# Mutational analysis of an antibody Fv modelled against SUMO1

Target, vertebrate small ubiquitin-related modifier 1 (SUMO1): MSDTETKPSSDGGEKKDGEYIKLKVIGQDNSEIHFKVKMTTHLKKLKESYSQRQGVPVNSLRFLFEGQRITDNLTPKELGMEDEDVIEVYQEQTGGCRND

Starting Fv: VH: QVQLVESGGGVVRPGRSLRLSCAASGFTLGDYAMNWVRQAPGKGLEWVAYIRARGFLKYYRDSVKGRFTISRDDSKNTLYLQMNSLRTEDTAVYYCARGMQLGGGGDTIRSPLDVWGLGTTVTVSS VL: DIVMTQSPLSLSVTPGEPASISCRSSQSLLRSNGKTYLDWYLQKPGHSPQLLIYLVSNRASGVPDRFSGSGSGTEYTLKISRVEAEDVGVYYCMQYYRLPATFGQGTKLEIK

Structure prediction before any mutation:
Amino acid sequence: MSDTETKPSSDGGEKKDGEYIKLKVIGQDNSEIHFKVKMTTHLKKLKESYSQRQGVPVNSLRFLFEGQRITDNLTPKELGMEDEDVIEVYQEQTGGCRND
Amino acid sequence: QVQLVESGGGVVRPGRSLRLSCAASGFTLGDYAMNWVRQAPGKGLEWVAYIRARGFLKYYRDSVKGRFTISRDDSKNTLYLQMNSLRTEDTAVYYCARGMQLGGGGDTIRSPLDVWGLGTTVTVSS
Amino acid sequence: DIVMTQSPLSLSVTPGEPASISCRSSQSLLRSNGKTYLDWYLQKPGHSPQLLIYLVSNRASGVPDRFSGSGSGTEYTLKISRVEAEDVGVYYCMQYYRLPATFGQGTKLEIK
């Protein structure tokens, strides 16, 4: 078999874009929920799923990765996230207004 | 002079509790991530727990999760480790260690340990 | 957990000669931000550990320039260009790529 072609490539590196990573989402009570997401998936659904599990509106929470706010259209790849990384969740101080 | 001094170690039987204190001087403890690291007799270093600067995030090694609680009191500039349900494998010298600020000065869970305390000895034996 | 493996575990050096300590990680310590999260610590006999090198190659404040660190990927090296009597103790590498942070098992440096 002739395989002298210099492909730059393909071992392992290509799995990274399609690979799921585990993210740990930790609330102020130190409770921990795990999510599996692709590196290229917008984090909006993670934020919504967490908020639904907590029984609160998503806009009442802020999600931080290493001090950076996670907006809906950011991806794990854009944030430099890797497997086992942590998202911290806080009450949104301006979003905590009670107008009911 | 930046300094960390631990206290509260002692000899206890398995199943008992101890509370370690780590008094900081020369810097504001709440501005830094803080850690506990332990060293069993004749053994190497083992990270135990972390608390972030100015926040709630805490981490524990699996073997102490649910038994140990890291906390701090910023008004006393003091870090604590509450150790419940102690086991013989918890026997060690316990160090508190300050997380060095990297980059722009925000919190990070990834920091070098630039200031270490003197250590306090915990012995858990029947 | 990321396993850190040091070699040698013990090292005996004549004063003025160089020393080299290796550390291998069970996975890369490089994050996509370009930083590699590997430190070196020294514990002198009877003392607490002290930071020597952070982020592979940066000397901590007050650390003499005879200490240098290098490496990438899973392989890291601490070098002492000329060993002095005050350098005796146990050297640890530590990864802090993610929690739990983990240390190598230590390398004891002695004077011959």
């Amino acid at each position: 078999m002739s395989d002298t072609e210099t492909k730059p490539s393909s071992d392992g590196g290509e799995k990274k874009d399609g690979e799921y990573i585990k993210l740990k989402v930790i609330g102020q009570d130190n409770s921990e929920i795990h999510f599996k997401v692709k590196m290229t998936t917008h984090l909006k659904k993670l934020k919504e799923s967490y908020s639904q599990r907590q029984g609160v509106p998503v806009n009442s929470l802020r999600f931080l990765f290493e001090g950076q706010r996670i907006t809906d259209n950011l991806t794990p790849k854009e944030l430099g996230m890797e497997d086992e990384d942590v998202i911290e969740v806080y009450q949104e101080q301006t979003g905590g207004c009670r107008n009911d | 002079q930046v300094q960390l001094v631990e206290s509260g170690g002692g000899v206890v039987r398995p199943g008992r509790s101890l509370r370690l204190s780590c008094a900081a001087s020369g810097f504001t403890l709440g501005d830094y991530a803080m850690n506990w690291v332990r060293q069993a007799p004749g053994k190497g270093l083992e990270w135990v727990a972390y608390i972030r600067a100015r926040g709630f995030l805490k981490y524990y090694r699996d073997s102490v999760k649910g038994r140990f609680t890291i906390s701090r009191d910023d008004s006393k500039n003091t870090l604590y480790l509450q150790m419940n349900s102690l086991r013989t494998e918890d026997t060690a010298v316990y160090y508190c260690a300050r997380g060095m600020q990297l980059g722009g000065g925000g919190d990070t869970i990834r920091s070098p340990l630039d200031v270490w305390g003197l250590g306090t000895t915990v012995t858990v034996s029947s | 957990d990321i396993v850190m493996t040091q070699s040698p575990l013990s090292l005996s050096v004549t004063p003025g000669e160089p020393a080299s300590i290796s550390c291998r990680s069970s996975q890369s310590l490089l994050r996509s931000n370009g930083k590699t999260y590997l430190d070196w610590y020294l514990q002198k006999p009877g003392h607490s550990p002290q930071l020597l090198i952070y982020l592979v190659s940066n000397r901590a404040s007050g650390v003499p320039d005879r200490f240098s660190g290098s490496g990438s990927g899973t392989e890291y090296t601490l070098k002492i260009s000329r060993v002095e009597a005050e350098d005796v103790g146990v050297y640890y590498c530590m990864q802090y790529y993610r929690l739990p942070a983990t240390f190598g098992q230590g390398t004891k440096l002695e004077i011959k």

The site comprised a strand surface bearing Ile26, Val86, Glu88 and Tyr90, and loops bearing the acidic Glu66, Glu82 and Asp85. In the starting design, CDR-H2 covered the strands, while CDR-H3, CDR-L1 and CDR-L3 met the loops. All structures and outcomes were computed predictions, and binding was never measured.

Antibody residues are labelled heavy or light and numbered sequentially along each chain; unlabelled residues belong to the target. Each design was made from, and compared with, the best one so far, called the parent.

## 1. Heavy Leu57→Lys

Heavy Leu57→Lys ranked worse than the starting design. The leucine had rested against Ile26 and Glu88. Lysine might have paired with the glutamate, but probably suited the nonpolar Ile26 poorly. The variant could not be placed reliably, so its contacts remained unknown.

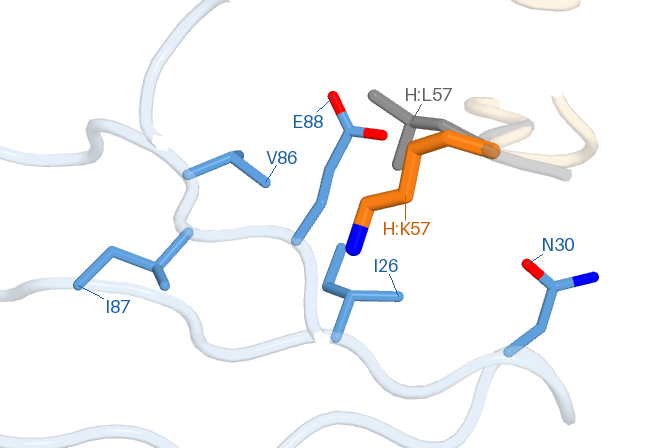
Heavy Leu57→Lys overlaid on the parent's pose, with the old side chain gray, the new one orange, and target residues including Ile26, Val86 and Glu88 blue. Here and below, any dashes link polar atoms that lie close in one sampled model; the text goes by what most predictions agree on, which may be fewer bonds.

## 2. Light Arg31→Leu and Arg98→Ser

Light Arg31→Leu with light Arg98→Ser was predicted to weaken binding. Light Arg31 had formed salt bridges with Glu82 and Asp85 and a hydrogen bond to the Gly80 backbone; light Arg98 had bonded to the Asp83 backbone and touched Glu84. The new pose was uncertain, but removing two positive charges beside an acidic loop plausibly explained the loss.

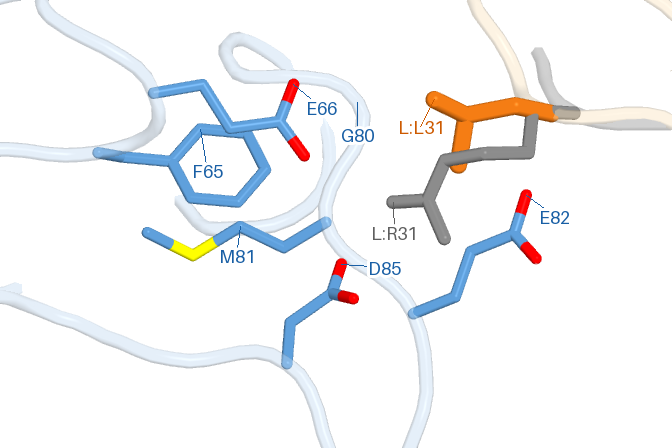
Light Arg31→Leu overlaid on the parent's pose, near Gly80, Glu82 and Asp85.

## 3. Heavy Leu57→Val and light Arg31→Lys

Predicted affinity fell with heavy Leu57→Val and light Arg31→Lys. Valine has less reach toward Ile26 and Glu88, while lysine lacks the broad guanidinium group that had spanned Glu82 and Asp85. No dependable complex emerged, and either mutation could have been responsible.

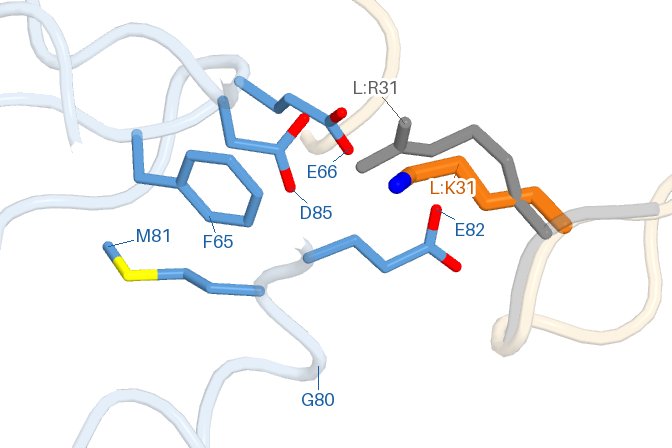
Light Arg31→Lys beside Glu82 and Asp85.

## 4. Heavy Arg52→Phe

Heavy Arg52→Phe gave a predicted loss. The arginine had made a salt bridge with Glu88 and a hydrogen bond to Tyr90, neither of which a phenyl ring can form. Although the variant's placement was unresolved, the result suggested that Glu88 needed a polar partner here.

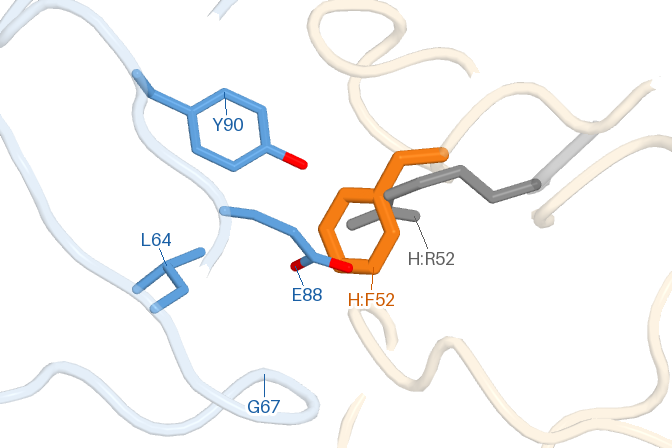
Heavy Arg52→Phe near Glu88 and Tyr90.

## 5. Heavy Leu57→Val and Asp107→Ser

The design combining heavy Leu57→Val and heavy Asp107→Ser ranked worse. The aspartate had only grazed Glu66, whereas the leucine had packed against Ile26 and Glu88. A second loss involving valine pointed toward the shortened hydrophobic side chain, though that mutation was not isolated and the pose was again unreliable.

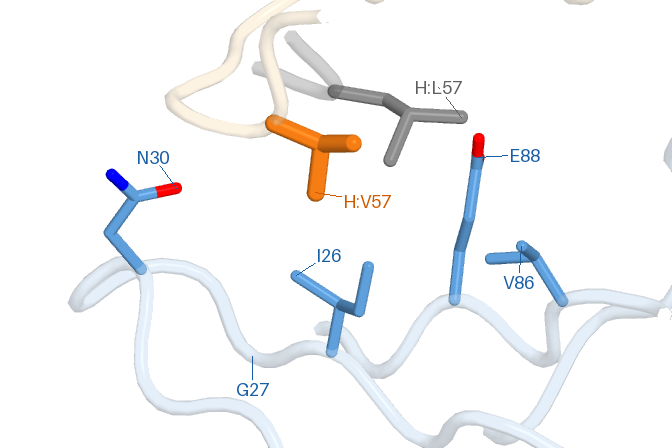
Heavy Leu57→Val with Ile26, Val86 and Glu88.

## 6. Light Arg31→Tyr and Ser32→Asp

Together, light Arg31→Tyr and light Ser32→Asp were predicted to weaken binding. The first removed the charge that had paired with Glu82 and Asp85; the second put a carboxylate on a residue whose backbone had bonded to Glu82. Repulsion was a reasonable inference, with no trustworthy structure to confirm it.

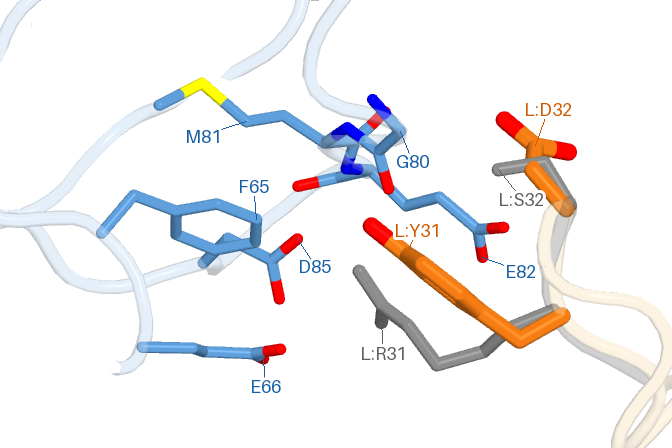
Light Arg31→Tyr and Ser32→Asp overlaid on the parent's pose, beside Gly80, Glu82 and Asp85.

## 7. Heavy Asp107→Tyr and light Tyr97→Arg

Heavy Asp107→Tyr with light Tyr97→Arg ranked better and became the parent. Where the aspartate had scarcely reached Glu66, the new tyrosine lay against Glu66 and Gly67. Light Arg97 replaced a hydrogen bond to Glu82 with a salt bridge.

Elsewhere, heavy Thr108 gained packing and a hydrogen bond with Glu66, while heavy Tyr59 left Val86 and light Arg98 released Asp83 and Glu84. Both mutations made the binder's net charge more positive, which probably suited the acidic site, but their contributions could not be separated.

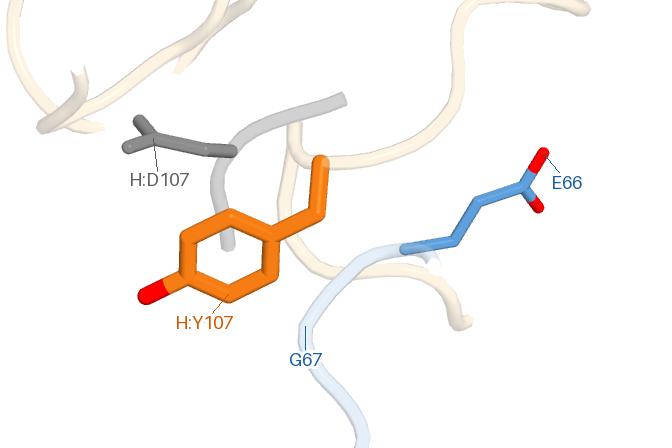
Heavy Asp107→Tyr beside Glu66 and Gly67.

## 8. Heavy Arg52→Asn and light Ser32→Ala

Heavy Arg52→Asn and light Ser32→Ala produced a large predicted gain, and both were carried forward. The asparagine hydrogen-bonded to Glu88, giving up the arginine's salt bridge and its bond to Tyr90. The alanine lost the serine's side-chain bonds to Gly80 and Glu82, but nestled against both and kept the backbone bond to Glu82.

The pose shifted: heavy Arg54 reached Tyr90, and heavy Tyr107 left Glu66 and lay against Leu64 and Tyr90. The smaller side chains may have allowed a better overall fit that outweighed the lost polar contacts.

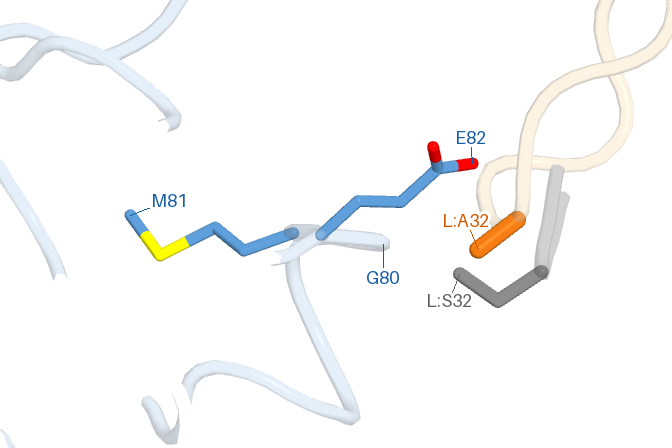
Light Ser32→Ala with Gly80, Met81 and Glu82.

## 9. Heavy Tyr107→Ala and light Arg31→Lys

Heavy Tyr107→Ala with light Arg31→Lys left predicted affinity about unchanged, and the parent was retained. Alanine lost the ring's contacts with Leu64 and Tyr90 and merely brushed Glu66 and Gly67. Lysine kept the Asp85 salt bridge but exchanged that with Glu82 for a bond to the Gly80 backbone. The contacts did not explain why the lost packing cost so little.

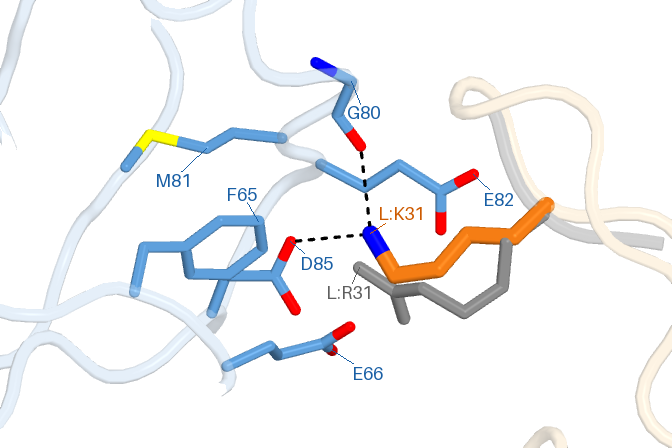
Light Arg31→Lys near Gly80, Glu82 and Asp85.

## 10. Heavy Thr108→Ser, light Tyr at 97 and light Leu99→Pro

Heavy Thr108→Ser, light Arg97→Tyr and light Leu99→Pro together ranked about level with the parent and were not kept. Serine made less contact with Glu66 than threonine had, and tyrosine returned the Glu82 salt bridge to a hydrogen bond. Light position 99 had no stable contact in either form. A charge at light position 97 therefore appeared dispensable in this setting.

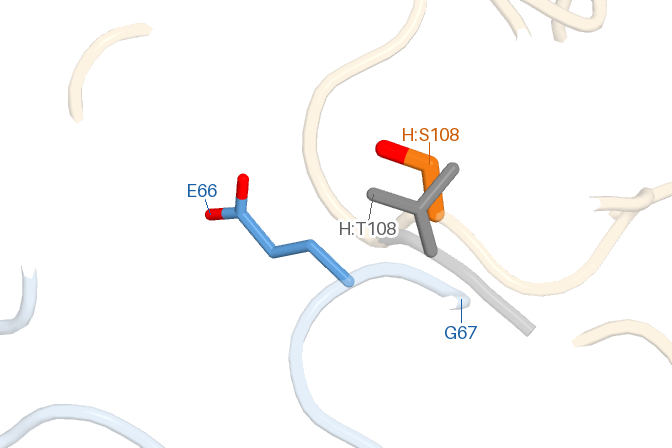
Heavy Thr108→Ser beside Glu66 and Gly67.

## 11. Heavy Arg54→Leu

Heavy Arg54→Leu made no appreciable predicted difference, so the arginine stayed. Both side chains leaned on Tyr90, suggesting that this contact relied on aliphatic surface more than on charge.

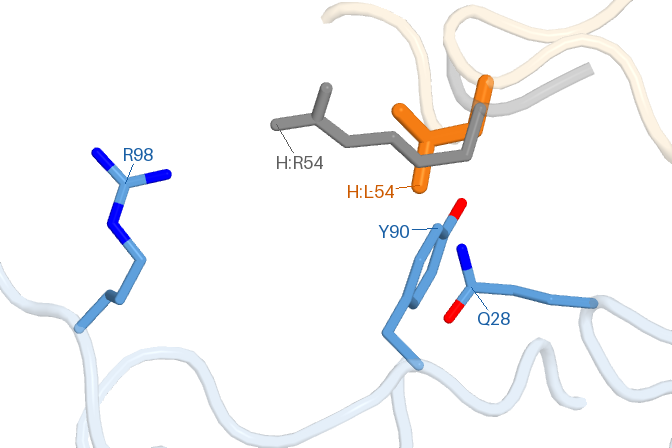
Heavy Arg54→Leu near Gln28 and Tyr90.

## 12. Heavy Thr108→Val

Predicted affinity rose with heavy Thr108→Val alone, and this design became the parent. Both residues packed against Glu66, so no new contact accounted for the gain. Valine preserves threonine's branched shape with a methyl in place of the hydroxyl, and may have better matched the nonpolar stem of the glutamate or been cheaper to remove from water.

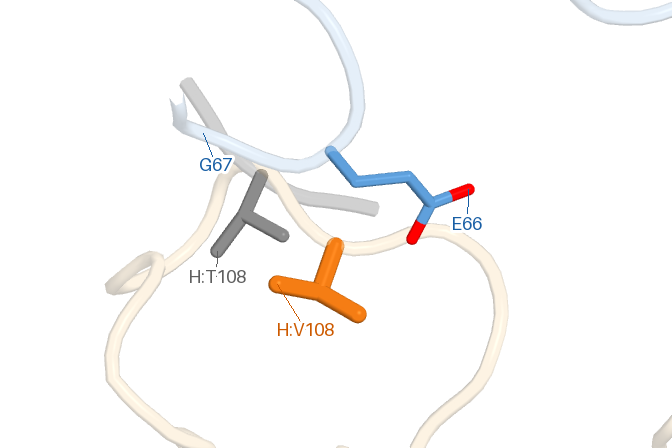
Heavy Thr108→Val beside Glu66 and Gly67.

## 13. Heavy Gly30→Arg and Ile109→Leu

With heavy Gly30→Arg and heavy Ile109→Leu, the ranking was essentially unchanged, and neither was adopted. Heavy position 30 made no lasting contact before or after. Heavy position 109 traded packing on Val86 for a backbone hydrogen bond to Glu66.

The backbones of heavy Tyr107 and heavy Arg110 also gained bonds to Gly67 and Glu66, respectively. Lost packing, of heavy Tyr107 on Gly67 and heavy Val108 on Glu66, may have offset these additions.

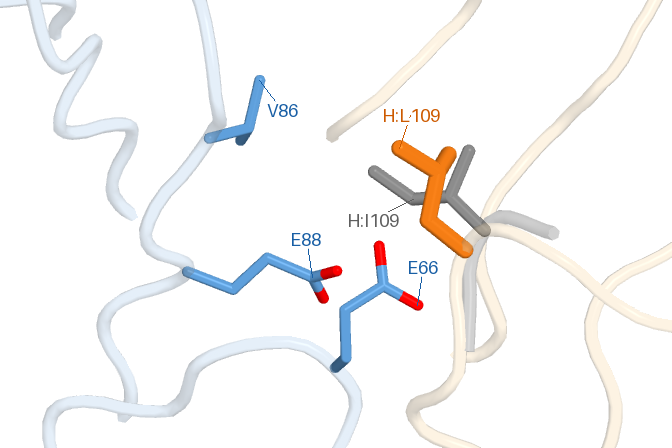
Heavy Ile109→Leu with Glu66, Val86 and Glu88.

## 14. Heavy Asn52→His, Arg54→Phe and Phe56→Leu

The heavy mutations Asn52→His, Arg54→Phe and Phe56→Leu caused a large predicted loss. Heavy Phe56 had covered Ile26, Gly27, Gln28, Glu88 and Tyr90, whereas its replacement touched only Asn30. The new heavy Phe54 took over most of that patch, and the histidine kept a hydrogen bond to Glu88.

The pose shifted, separating heavy Leu57 from Glu88 and heavy Tyr107 from Leu64, although light Asn33 and light Tyr37 gained bonds to Glu66. Relocating the aromatic ring may have pulled the interface out of register, but no single mutation could be blamed.

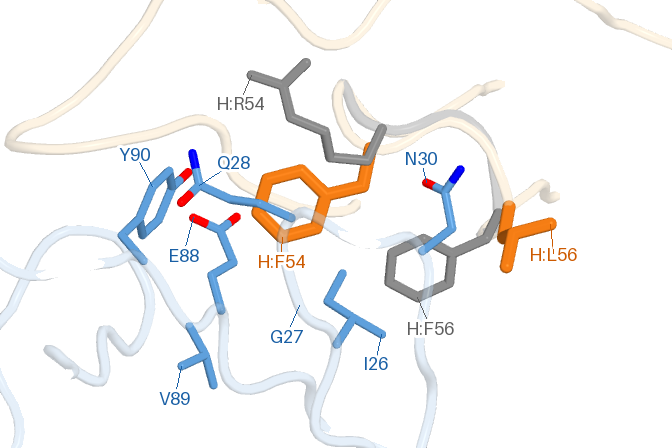
Heavy Phe56→Leu and Arg54→Phe near Ile26, Gln28, Asn30 and Tyr90, with the parent overlaid on the new pose.

## 15. Heavy Gly105→Asn, heavy Ile109→Leu and light Ala101→Arg

Heavy Gly105→Asn, heavy Ile109→Leu and light Ala101→Arg were jointly predicted to strengthen binding, and all entered the parent. Unlike the glycine, which had no stable contact, the asparagine bonded to the Gly67 backbone. The leucine again gave up Val86, and the backbone bonds of design 13 reappeared. This time heavy Val108 stayed against Glu66, joined by heavy Arg110.

The asparagine may have helped secure this loop arrangement. Light Arg101 made no persistent contact, but a longer-range benefit from its charge could not be excluded.

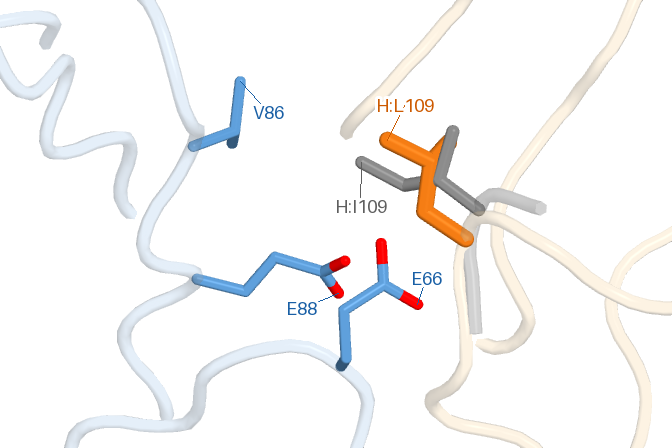
Heavy Ile109→Leu near Glu66, Val86 and Glu88.

## 16. Heavy Arg110→Asn

Heavy Arg110→Asn ranked worse. Asparagine hydrogen-bonded to Glu66 through both backbone and side chain, but lost the arginine's packing there and its salt bridges with Glu66 and Asp85. A short neutral side chain apparently could not replace a long cation spanning both carboxylates.

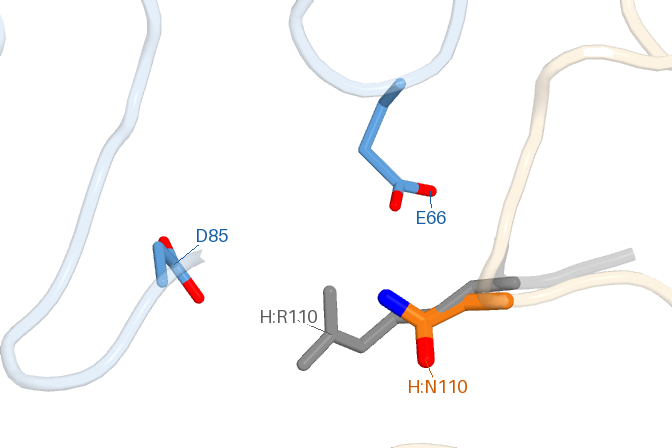
Heavy Arg110→Asn with Glu66 and Asp85.

## 17. Heavy Tyr107→Trp and light Arg31→Lys

Predicted affinity fell when heavy Tyr107→Trp accompanied light Arg31→Lys. Tryptophan still covered Leu64 and Tyr90, but its backbone no longer bonded to Gly67, and heavy Leu109 lost its bond to Glu66. Lysine kept Asp85 and gained the Gly80 backbone while losing Glu82. Because design 9 had tolerated this lysine, disturbance of CDR-H3 by the larger ring was a plausible, unproven cause.

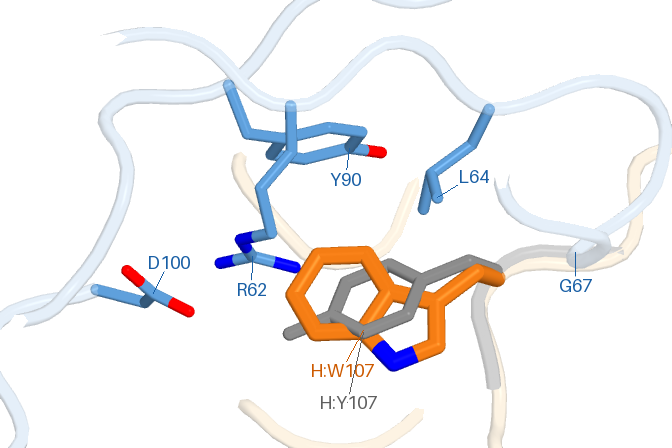
Heavy Tyr107→Trp near Leu64, Gly67 and Tyr90.

## 18. Heavy Val108→Ala, light Ala32→Ser and light Arg97→Tyr

Heavy Val108→Ala, light Ala32→Ser and light Arg97→Tyr gave a predicted loss, leaving the parent in place. Heavy Ala108 still touched Glu66, though with a smaller side chain. Light Ser32 left Gly80 and Glu82 for Lys77, and light Tyr97 offered Glu82 a hydrogen bond and packing instead of a salt bridge. Design 10 had tolerated that tyrosine, which tentatively implicated the other two mutations.

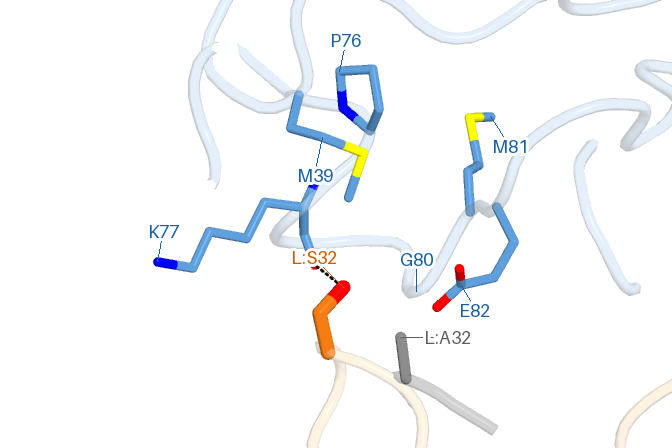
Light Ala32→Ser with Lys77, Gly80 and Glu82.

## The best design

Design 15 ranked best overall: VH: QVQLVESGGGVVRPGRSLRLSCAASGFTLGDYAMNWVRQAPGKGLEWVAYINARGFLKYYRDSVKGRFTISRDDSKNTLYLQMNSLRTEDTAVYYCARGMQLGGNGYVLRSPLDVWGLGTTVTVSS VL: DIVMTQSPLSLSVTPGEPASISCRSSQSLLRANGKTYLDWYLQKPGHSPQLLIYLVSNRASGVPDRFSGSGSGTEYTLKISRVEAEDVGVYYCMQYRRLPRTFGQGTKLEIK

It carried heavy Arg52→Asn, Gly105→Asn, Asp107→Tyr, Thr108→Val and Ile109→Leu, with light Ser32→Ala, Tyr97→Arg and Ala101→Arg. It ranked far better than the starting design, and its interface was predicted with confidence.

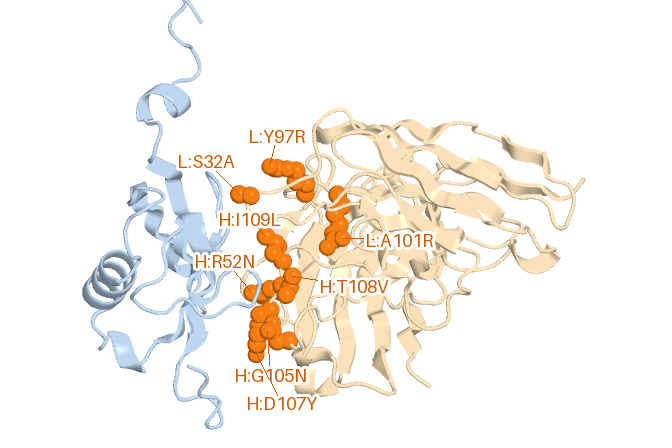
The final complex, with the target pale blue, the binder pale orange and side chains that differ from the start as orange spheres.

## What the predictions favored

At the acidic loops, the predictions favored long, positive side chains. The evidence was clearest for heavy Arg110, between Glu66 and Asp85. Light Arg31 and light Arg97 supplied further salt bridges, although lysine and tyrosine, respectively, were tolerated in some combinations. The best designs had a small alanine at light position 32, against Gly80 and Glu82.

On the strands, they favored hydrophobic cover of Ile26, Val86 and Tyr90 by heavy Phe56 and heavy Leu57, with a compact polar partner for Glu88 at heavy position 52. Heavy position 54 accepted arginine or leucine. In CDR-H3, the preferred arrangement set a branched nonpolar residue at heavy position 108 against Glu66, with heavy Asn105 and the loop backbone bonding along Glu66 and Gly67. Heavy Tyr107 covered Leu64 and Tyr90, though its ring was not always needed.

The predictions argued against removing the cations facing Asp85, placing lysine at heavy position 57, or leaving Glu88 opposite a nonpolar ring at heavy position 52. Less directly, through combined mutations, they also disfavored adding an acid beside Glu82, shortening heavy Leu57, moving the aromatic ring from heavy position 56 and enlarging heavy Tyr107.